The starting design is a 123-residue nanobody, and its target is an MSP domain-containing protein from Plectus sambesii, possibly a single domain of it. The model finds no convincing way to seat this nanobody on the target, so it begins without an interface we can describe. All structures and binding effects here are computed, and none is measured.

Target: MAFSNPVKITVVNRSDQQFNVLVNGTCEMLIKTKDEVKVFECTMGGSVVYKIEIVPFIGKPASIQIPKRYNEPMVIEVFGEADKDLKLNIS

Starting nanobody: QVQLVESGGGLVQAGGSLRLSCAASESLSRIYSMGWFRQAPGPEREFVATINGYYDSTYYRNSVKGRFTISRDNAKNTVYLQMNNMKPEDTAVYYCAAVVLISSRLTDRKLYWGQGTQVTVSS

Here is the predicted structure of the unmutated complex.
């Protein structure tokens, strides 16, 4: 029987933009400054995939789907100058 | 549809000040965020400042922090960019941008741009 523990997600803003981070449409976090690091924990229901959405104040949202891994932390680095497409590095 | 009209651009001496205005055709309460961008000679539009009334948040490009201030006047449906202690490198066409949410989902949105206003800083 599987159970769901919170997943630790670290977001690092390497961009010139402000944005929200959404995980599976929930677990919202606002990131406001360049080089800001925020850690949050999300409890996901029965999903085996994380959909990570980076939603800037201005510009095009970016998204990625990654497989849910047991209680392993993940780090999301967000790159991009303002009004450019954001790029994500997941590790 | 949102229309954005910039004004207040012009010629200013180095060290001087200008105030840009961006009038929106919709109430600012319906606009998620607004911002200013600029394009100098070169390929890319660069970020200057944003204001988001939903989070009560402002953000600035590092090179303008302490010199530029973005603000809102809800009664006039207008966002301002107060530019102080201007430098020749601030010379550019300045564009206003606005994001309007189409639904309760933050990713369901439209982006609108103004036509731009020229700012020239002479030495």
């Amino acid at each position: 029987m599987a159970f769901s523990n919170p997943v630790k997600i670290t977001v690092v803003n390497r961009s010139d933009q402000q944005f929200n981070v959404l995980v599976n449409g929930t677990c919202e976090m606002l990131i406001k400054t360049k080089d800001e690091v925020k850690v949050f924990e999300c409890t996901m229901g029965g999903s085996v995939v994380y959909k990570i959405e980076i939603v800037p104040f201005i510009g095009k949202p970016a998204s990625i789907q990654i497989p849910k891994r047991y209680n392993e932390p993940m780090v999301i680095e967000v790159f991009g100058e303002a009004d450019k497409d954001l790029k994500l590095n997941i590790s | 549809q949102v229309q954005l009209v910039e004004s207040g651009g012009g010629l200013v001496q180095a060290g001087g000040s200008l105030r840009l205005s961006c009038a929106a055709s919709e109430s600012l309460s319906r606009i998620y965020s607004m911002g200013w961008f600029r394009q100098a000679p070169g390929p890319e539009r660069e970020f200057v400042a944003t204001i988001n009334g939903y989070y009560d948040s402002t953000y600035y490009r590092n090179s303008v922090k302490g010199r530029f201030t973005i603000s809102r006047d809800n009664a006039k449906n207008t966002v301002y960019l107060q530019m102080n202690n201007m430098k020749p490198e601030d010379t550019a066409v300045y564009y206003c941008a606005a994001v309007v949410l189409i639904s309760s989902r933050l990713t369901d949105r439209k982006l609108y741009w103004g036509q731009g206003t020229q700012v020239t800083v002479s030495s």

Residues are numbered sequentially along each chain, without an antibody numbering scheme. Every mutation is in the binder, and each mutant is built on and compared with the baseline, the best design up to that point.

## Mutant 1: positions 32 and 106

Y32->F/L106->V removes a hydroxyl in CDR1 and shortens a hydrophobic side chain in CDR3. Neither original residue has a known partner. Predicted binding comes out about equal to the baseline's. The mutant has no settled pose either, and the starting design stays.

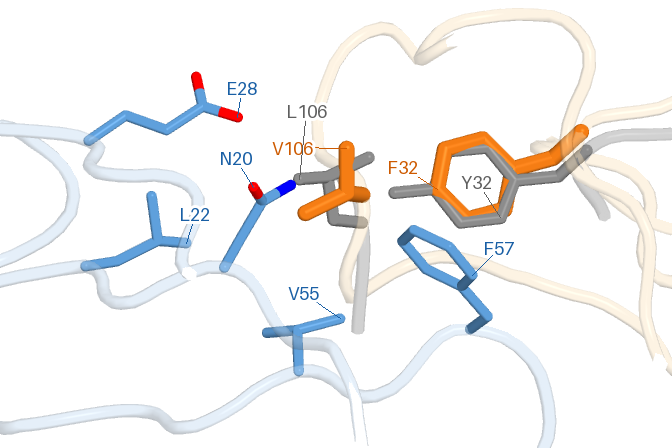
Y32->F/L106->V near target N20, L22, E28, V55 and F57, with old side chains in gray, new ones in orange and the target in blue. Each close-up shows one of several predicted models, with close polar atoms joined by dashes; the discussion ignores those that don't recur across predictions.

## Mutant 2: positions 35 and 59

G35->R/Y59->V puts a long, charged side chain at the end of CDR1 and trims an aromatic in CDR2, both at sites without defined contacts. The computed hold on the target loosens. With the pose still uncertain, we cannot tell which mutation is responsible or why, and both are dropped.

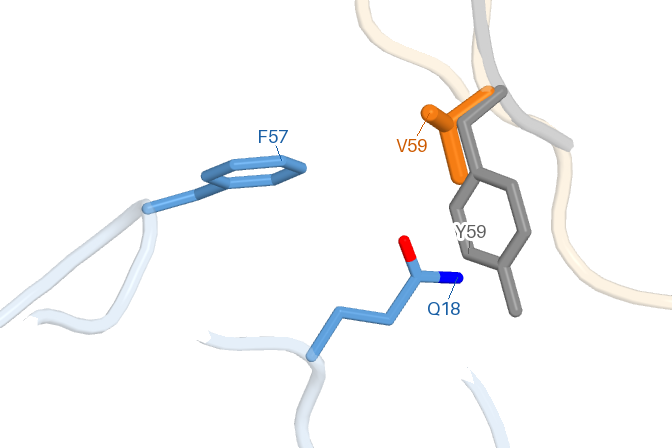
Y59->V near target Q18 and F57, with the old binder laid onto the new pose.

## Mutant 3: position 33

S33->K swaps a small CDR1 serine, with no established partner, for a long, positive lysine. The model suggests weaker binding. No reliable pose emerges to explain it, and the serine stays.

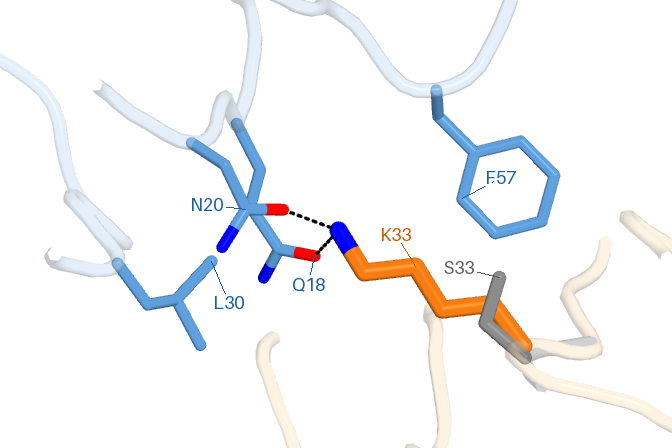
S33->K near target Q18, N20, L30 and F57, with the old binder laid onto the new pose.

## Mutant 4: positions 54 and 111

Y54->R/L111->M adds a positive charge to CDR2 and a more flexible hydrophobic side chain to CDR3, again where no contacts are defined. The predicted outcome is a gain in binding, and the nanobody now has a credible pose. M111 rests against target I58, while R54 only grazes target E28. Methionine may mold well to the isoleucine, and arginine may feel some attraction to the acid, but their shares cannot be separated. This mutant becomes the baseline.

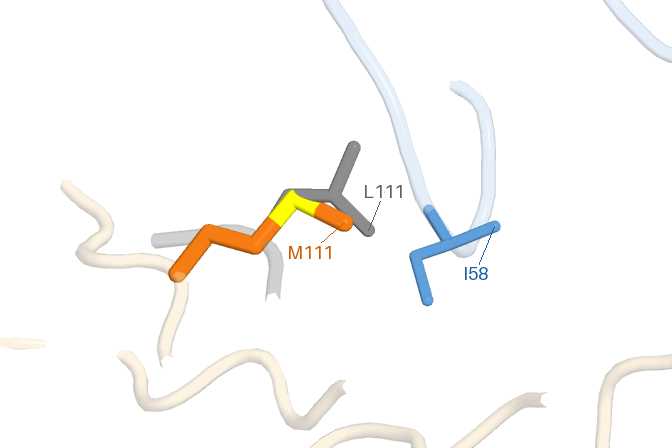
L111->M beside target I58.

## Mutant 5: position 59

Y59->S shrinks a well-connected CDR2 residue. The tyrosine hydrogen-bonds to the backbone of target D16 and Q17, and lies against both of them as well as Q18 and A82. With serine in place, the binder is expected to bind better.

S59 touches only target Q18, and binder E46 and F47 leave target D83, removing an acid-to-acid approach at E46. Meanwhile, the backbones of binder T58 and N62 gain hydrogen bonds to target Q18 and D16, respectively, and binder T107 meets target V55. The smaller side chain probably lets the binder's main chain settle against this loop. The serine is carried forward.

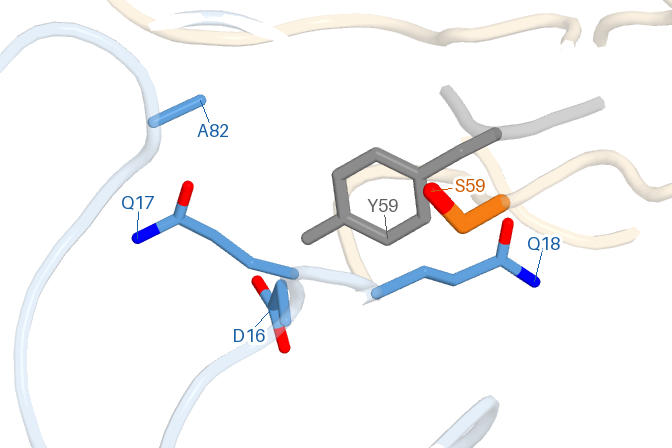
Y59->S with target D16, Q17, Q18 and A82.

## Mutant 6: position 52

N52->Y enlarges a CDR2 residue that sits against target F57. The prediction is worse than the baseline's. The tyrosine still touches F57, but binder Y55 loses target L30 and F57, and binder T107 loses target V55. The extra ring likely crowds out its neighbors, so asparagine stays.

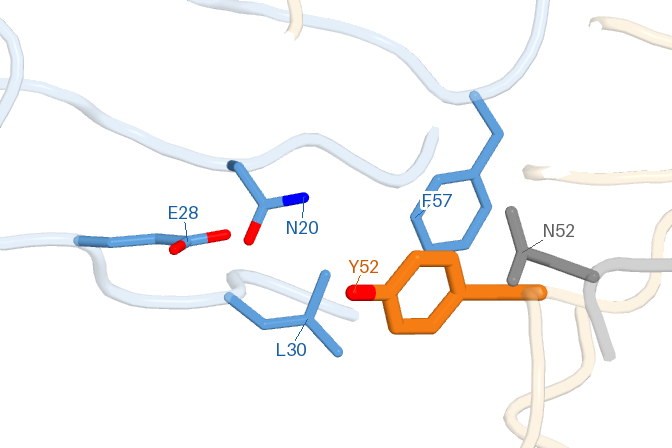
N52->Y among target N20, E28, L30 and F57.

## Mutant 7: positions 57 and 111

S57->T/M111->E adds a methyl group in CDR2 and an acid in CDR3. The serine hydrogen-bonds to target Q18, and the methionine lies against target I58 and G59. The modeled hold on the target becomes much tighter.

T57 keeps the hydrogen bond and also nestles against target Q18 and F57, while E111 hydrogen-bonds to the backbone of target G59. In the framework, binder F37 reaches target K84, though binder E44 comes up against the like-charged target D83. Threonine plausibly fills a small gap, and glutamate may anchor the target loop through a backbone NH. Neither is tested alone, so the pair shares the credit and enters the baseline.

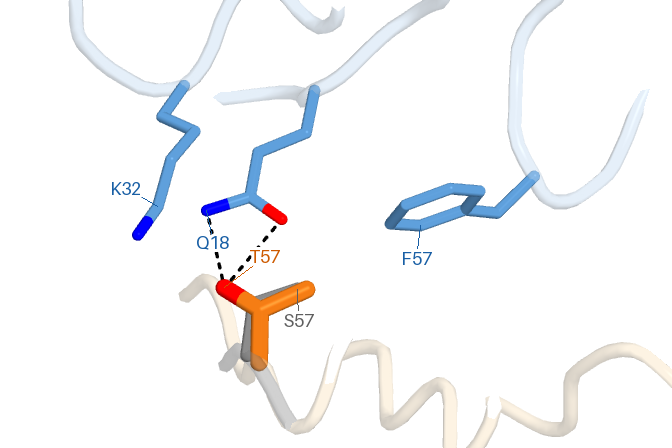
S57->T with target Q18, K32 and F57.

## Mutant 8: positions 59 and 99

S59->D/V99->T places an acid where serine touches target Q18, and a hydroxyl where the CDR3 valine touches target I58. The model points to a large loss of binding.

D59 and T99 hydrogen-bond to the backbone of target Q18 and F57, respectively, and binder E111 leans on target G59. However, position 99 gives up I58, binder S33 loses its bond to F57, and binder F37 and R45 both let go of target K84. Polarity beside I58 could be costly, as could an acid near target D16. Both mutations are discarded.

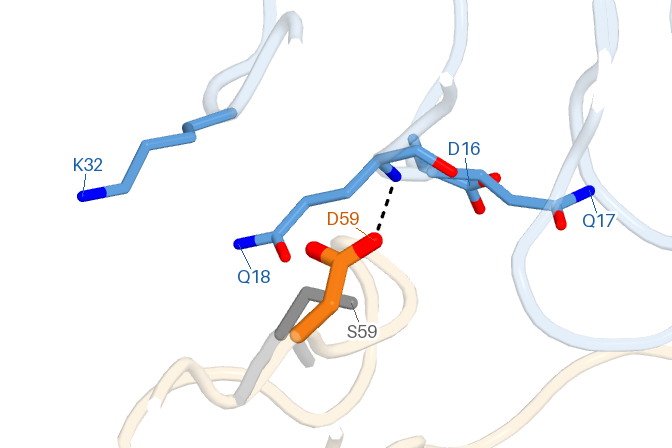
S59->D with target D16, Q17, Q18 and K32.

## Mutant 9: positions 32 and 99

Y32->F/V99->I alters a tyrosine that hydrogen-bonds to target N20 and touches F57, along with the valine against target I58. Binding is predicted to stay much the same.

F32 keeps F57 but loses the hydrogen bond, and I99 keeps I58. Binder Y55 gains packing on target N20, and binder R61 bonds to the backbone of target E81. Binder R109 trades a backbone bond at target G59 for one at F57, while binder T57 loses its packing. These shifts seem to cancel, and the baseline is unchanged.

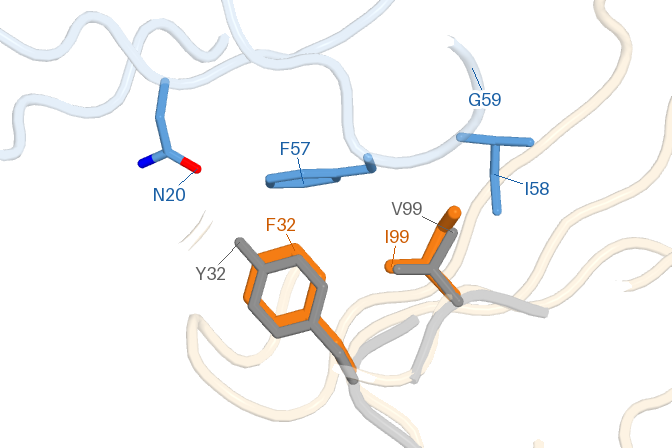
Y32->F/V99->I with target N20, F57, I58 and G59.

## Mutant 10: positions 35 and 106

G35->I/L106->S adds bulk where glycine just brushes target I58, and removes the leucine lying across target N20 and L22. Computed binding is far worse than the baseline's.

I35 now presses on I58 and S106 hydrogen-bonds to target E28. Among other shifts, binder S33 stops packing against target F57 and binder F37 leaves target K84. The isoleucine may wedge the surfaces apart, or the serine may be too small and polar to cover L22. Neither is kept.

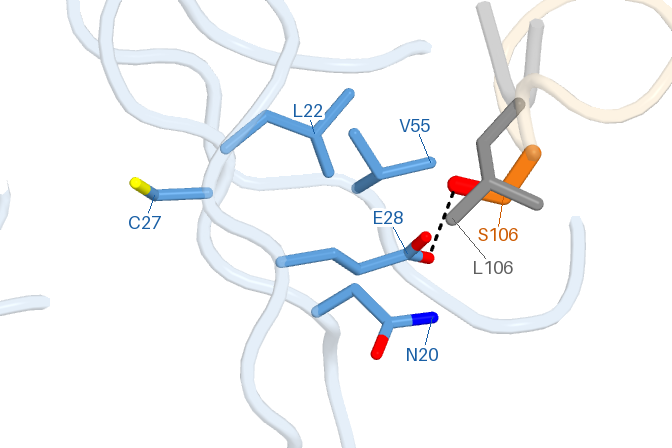
L106->S with target N20, L22, C27, E28 and V55.

## Mutant 11: positions 33 and 55

S33->R/Y55->F changes two neighbors of target F57. The serine touches it and bonds to its backbone, while the tyrosine touches it and target L30 and bonds to target N20. The predicted hold is much looser, and the pose becomes uncertain. Arginine may not fit the serine's space, in keeping with the earlier lysine, though the missing tyrosine hydroxyl could also matter. The baseline stays.

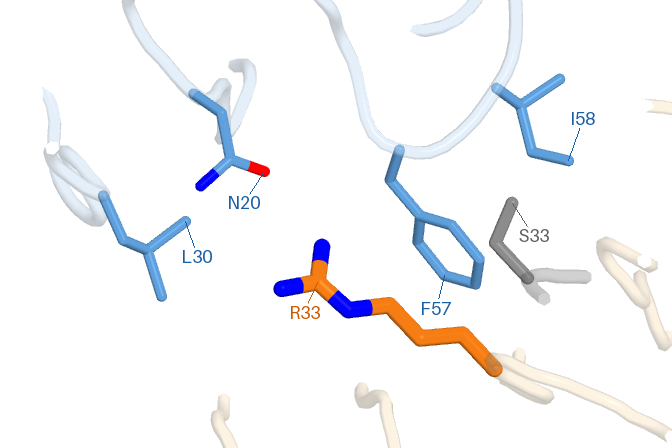
S33->R near target N20, L30, F57 and I58.

## Mutant 12: positions 55 and 57

Y55->W/T57->P replaces the CDR2 residues that hydrogen-bond to target N20 and Q18, respectively, and both lean on target F57. The modeled complex suggests looser binding.

Neither new residue keeps a consistent contact. Binder Y32 also loses its bond to target N20, and binder E111 approaches the like-charged target D85. A bulkier ring and a rigid proline, both lacking hydroxyls, may pull CDR2 out of shape. The pair is dropped.

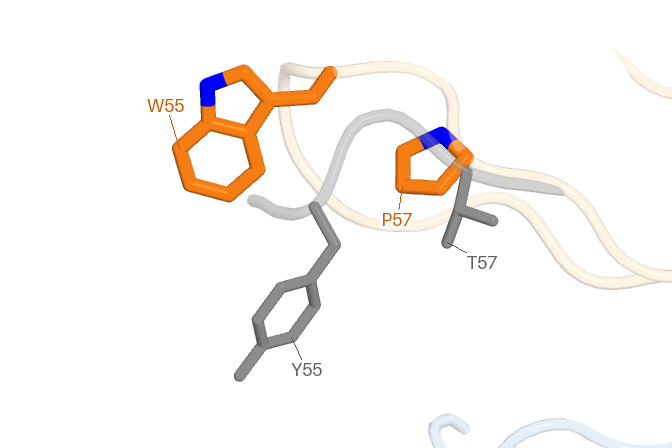
Y55->W/T57->P with the old binder laid onto the new pose and no target residue close enough to draw.

## Mutant 13: position 32

Y32->F, now on its own, removes the hydroxyl bonded to target N20 from a ring that touches target F57. The calculation shows no real change in binding. F32 stays against F57, and binder Y55 gains packing on N20. The hydroxyl appears dispensable, perhaps because Y55 also engages N20. The baseline keeps its tyrosine.

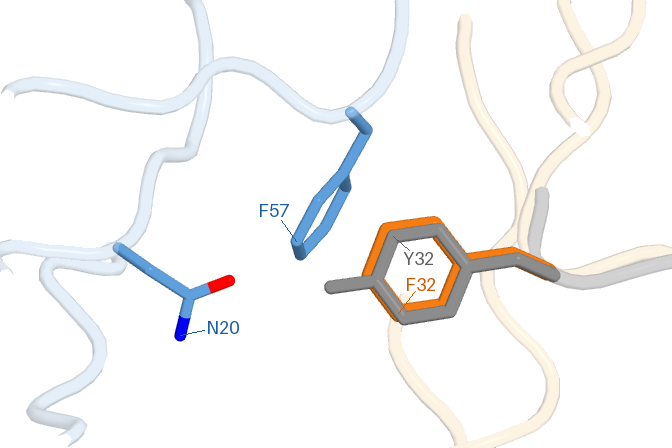
Y32->F beside target N20 and F57.

## Mutant 14: positions 33 and 58

S33->Y/T58->I replaces the serine tucked against target F57 and the threonine whose backbone bonds to target Q18. This mutant is expected to bind far worse, and it has no dependable pose. Every larger residue tried at position 33 accompanies a loss, which suggests limited room, although I58 in the binder may contribute here. Neither mutation is retained.

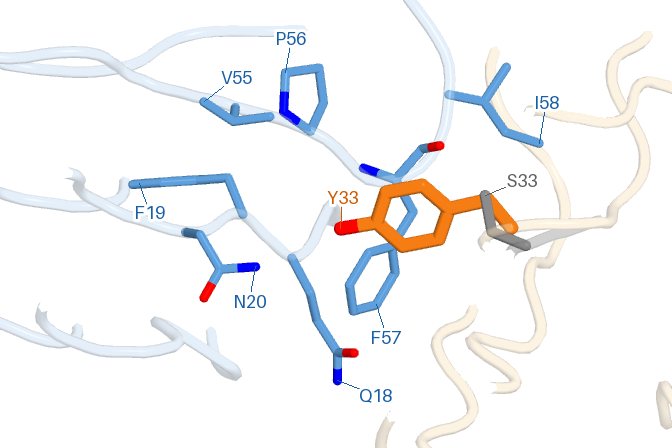
S33->Y laid onto the earlier design's pose, near target Q18, F19, N20, V55, P56, F57 and I58.

## Mutant 15: position 107

T107->N changes a CDR3 residue resting on target V55 and P61. The prediction is level with the baseline. N107 gives up that packing for a hydrogen bond to target E53, apparently an even exchange, and threonine stays.

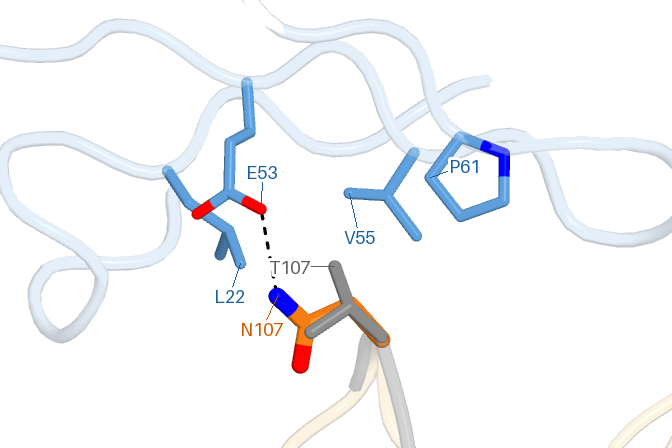
T107->N with target L22, E53, V55 and P61.

## Mutant 16: position 59

S59->R puts a long, positive side chain where serine touches target Q18. The computed hold loosens sharply.

R59 bonds to the backbone of target D16 and lies along Q17 and Q18, and binder R61 forms a salt bridge with target D83. But binder F37 loses target K84, and binder E46 replaces E44 beside D83. This resembles the arrangement with Y59, suggesting that bulk here forces a less favorable seating despite the added contacts. Serine stays.

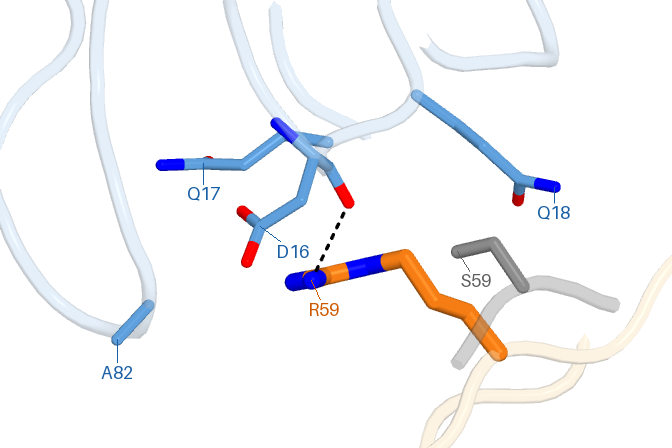
S59->R with target D16, Q17, Q18 and A82.

## The resulting design

The best design is mutant 7, which differs from the start by Y54->R/S57->T/Y59->S/L111->E. It is predicted to bind far better than the start, and its interface is modeled with confidence.

Final nanobody: QVQLVESGGGLVQAGGSLRLSCAASESLSRIYSMGWFRQAPGPEREFVATINGRYDTTSYRNSVKGRFTISRDNAKNTVYLQMNNMKPEDTAVYYCAAVVLISSRLTDRKEYWGQGTQVTVSS

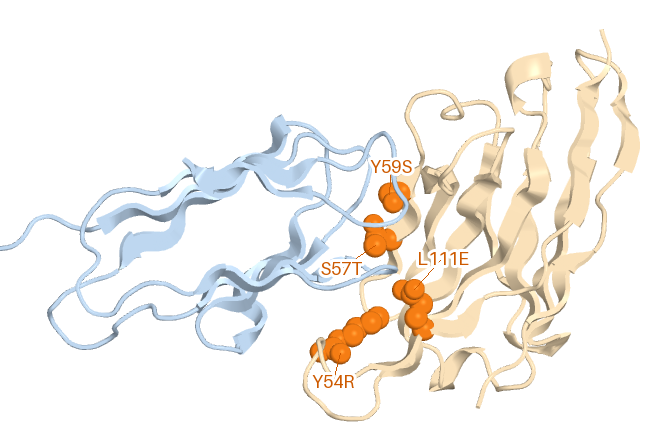
The whole final complex, with the target in pale blue, the binder in pale orange and the side chains that differ from the start as orange spheres.

The predictions favor a binder that wraps the target's exposed F57 and I58. Binder Y32, S33, N52, Y55 and T57 surround F57, while A97, V99, F37 and W113 enclose I58. Position 32 accepts either tyrosine or phenylalanine, whereas 33 and 52 do best kept compact. Position 99 appears to suit valine or isoleucine.

Around this hydrophobic center, the model favors well-placed hydrogen bonds: binder Y55 to target N20, T57 and the T58 backbone to target Q18, and R109 and E111 to the backbone around target G59. A small, neutral serine at binder position 59 seems to let the main chain approach target D16 and Q18. Binder L106 covers target N20 and L22, and position 107 takes threonine or asparagine. The framework holds target K84 through F37, R45 and W113, and the F37 contact disappears in several of the largest predicted losses.

The predictions argue against bulk at binder positions 33, 52 and 59. With less certainty, because these mutations come in pairs, they also disfavor filling in G35, putting an acid at 59, making 99 or 106 polar, and removing the hydroxyls at 55 and 57. On this target, a new hydrogen bond or salt bridge is unlikely to pay in the model if it disturbs how the rest of the binder sits.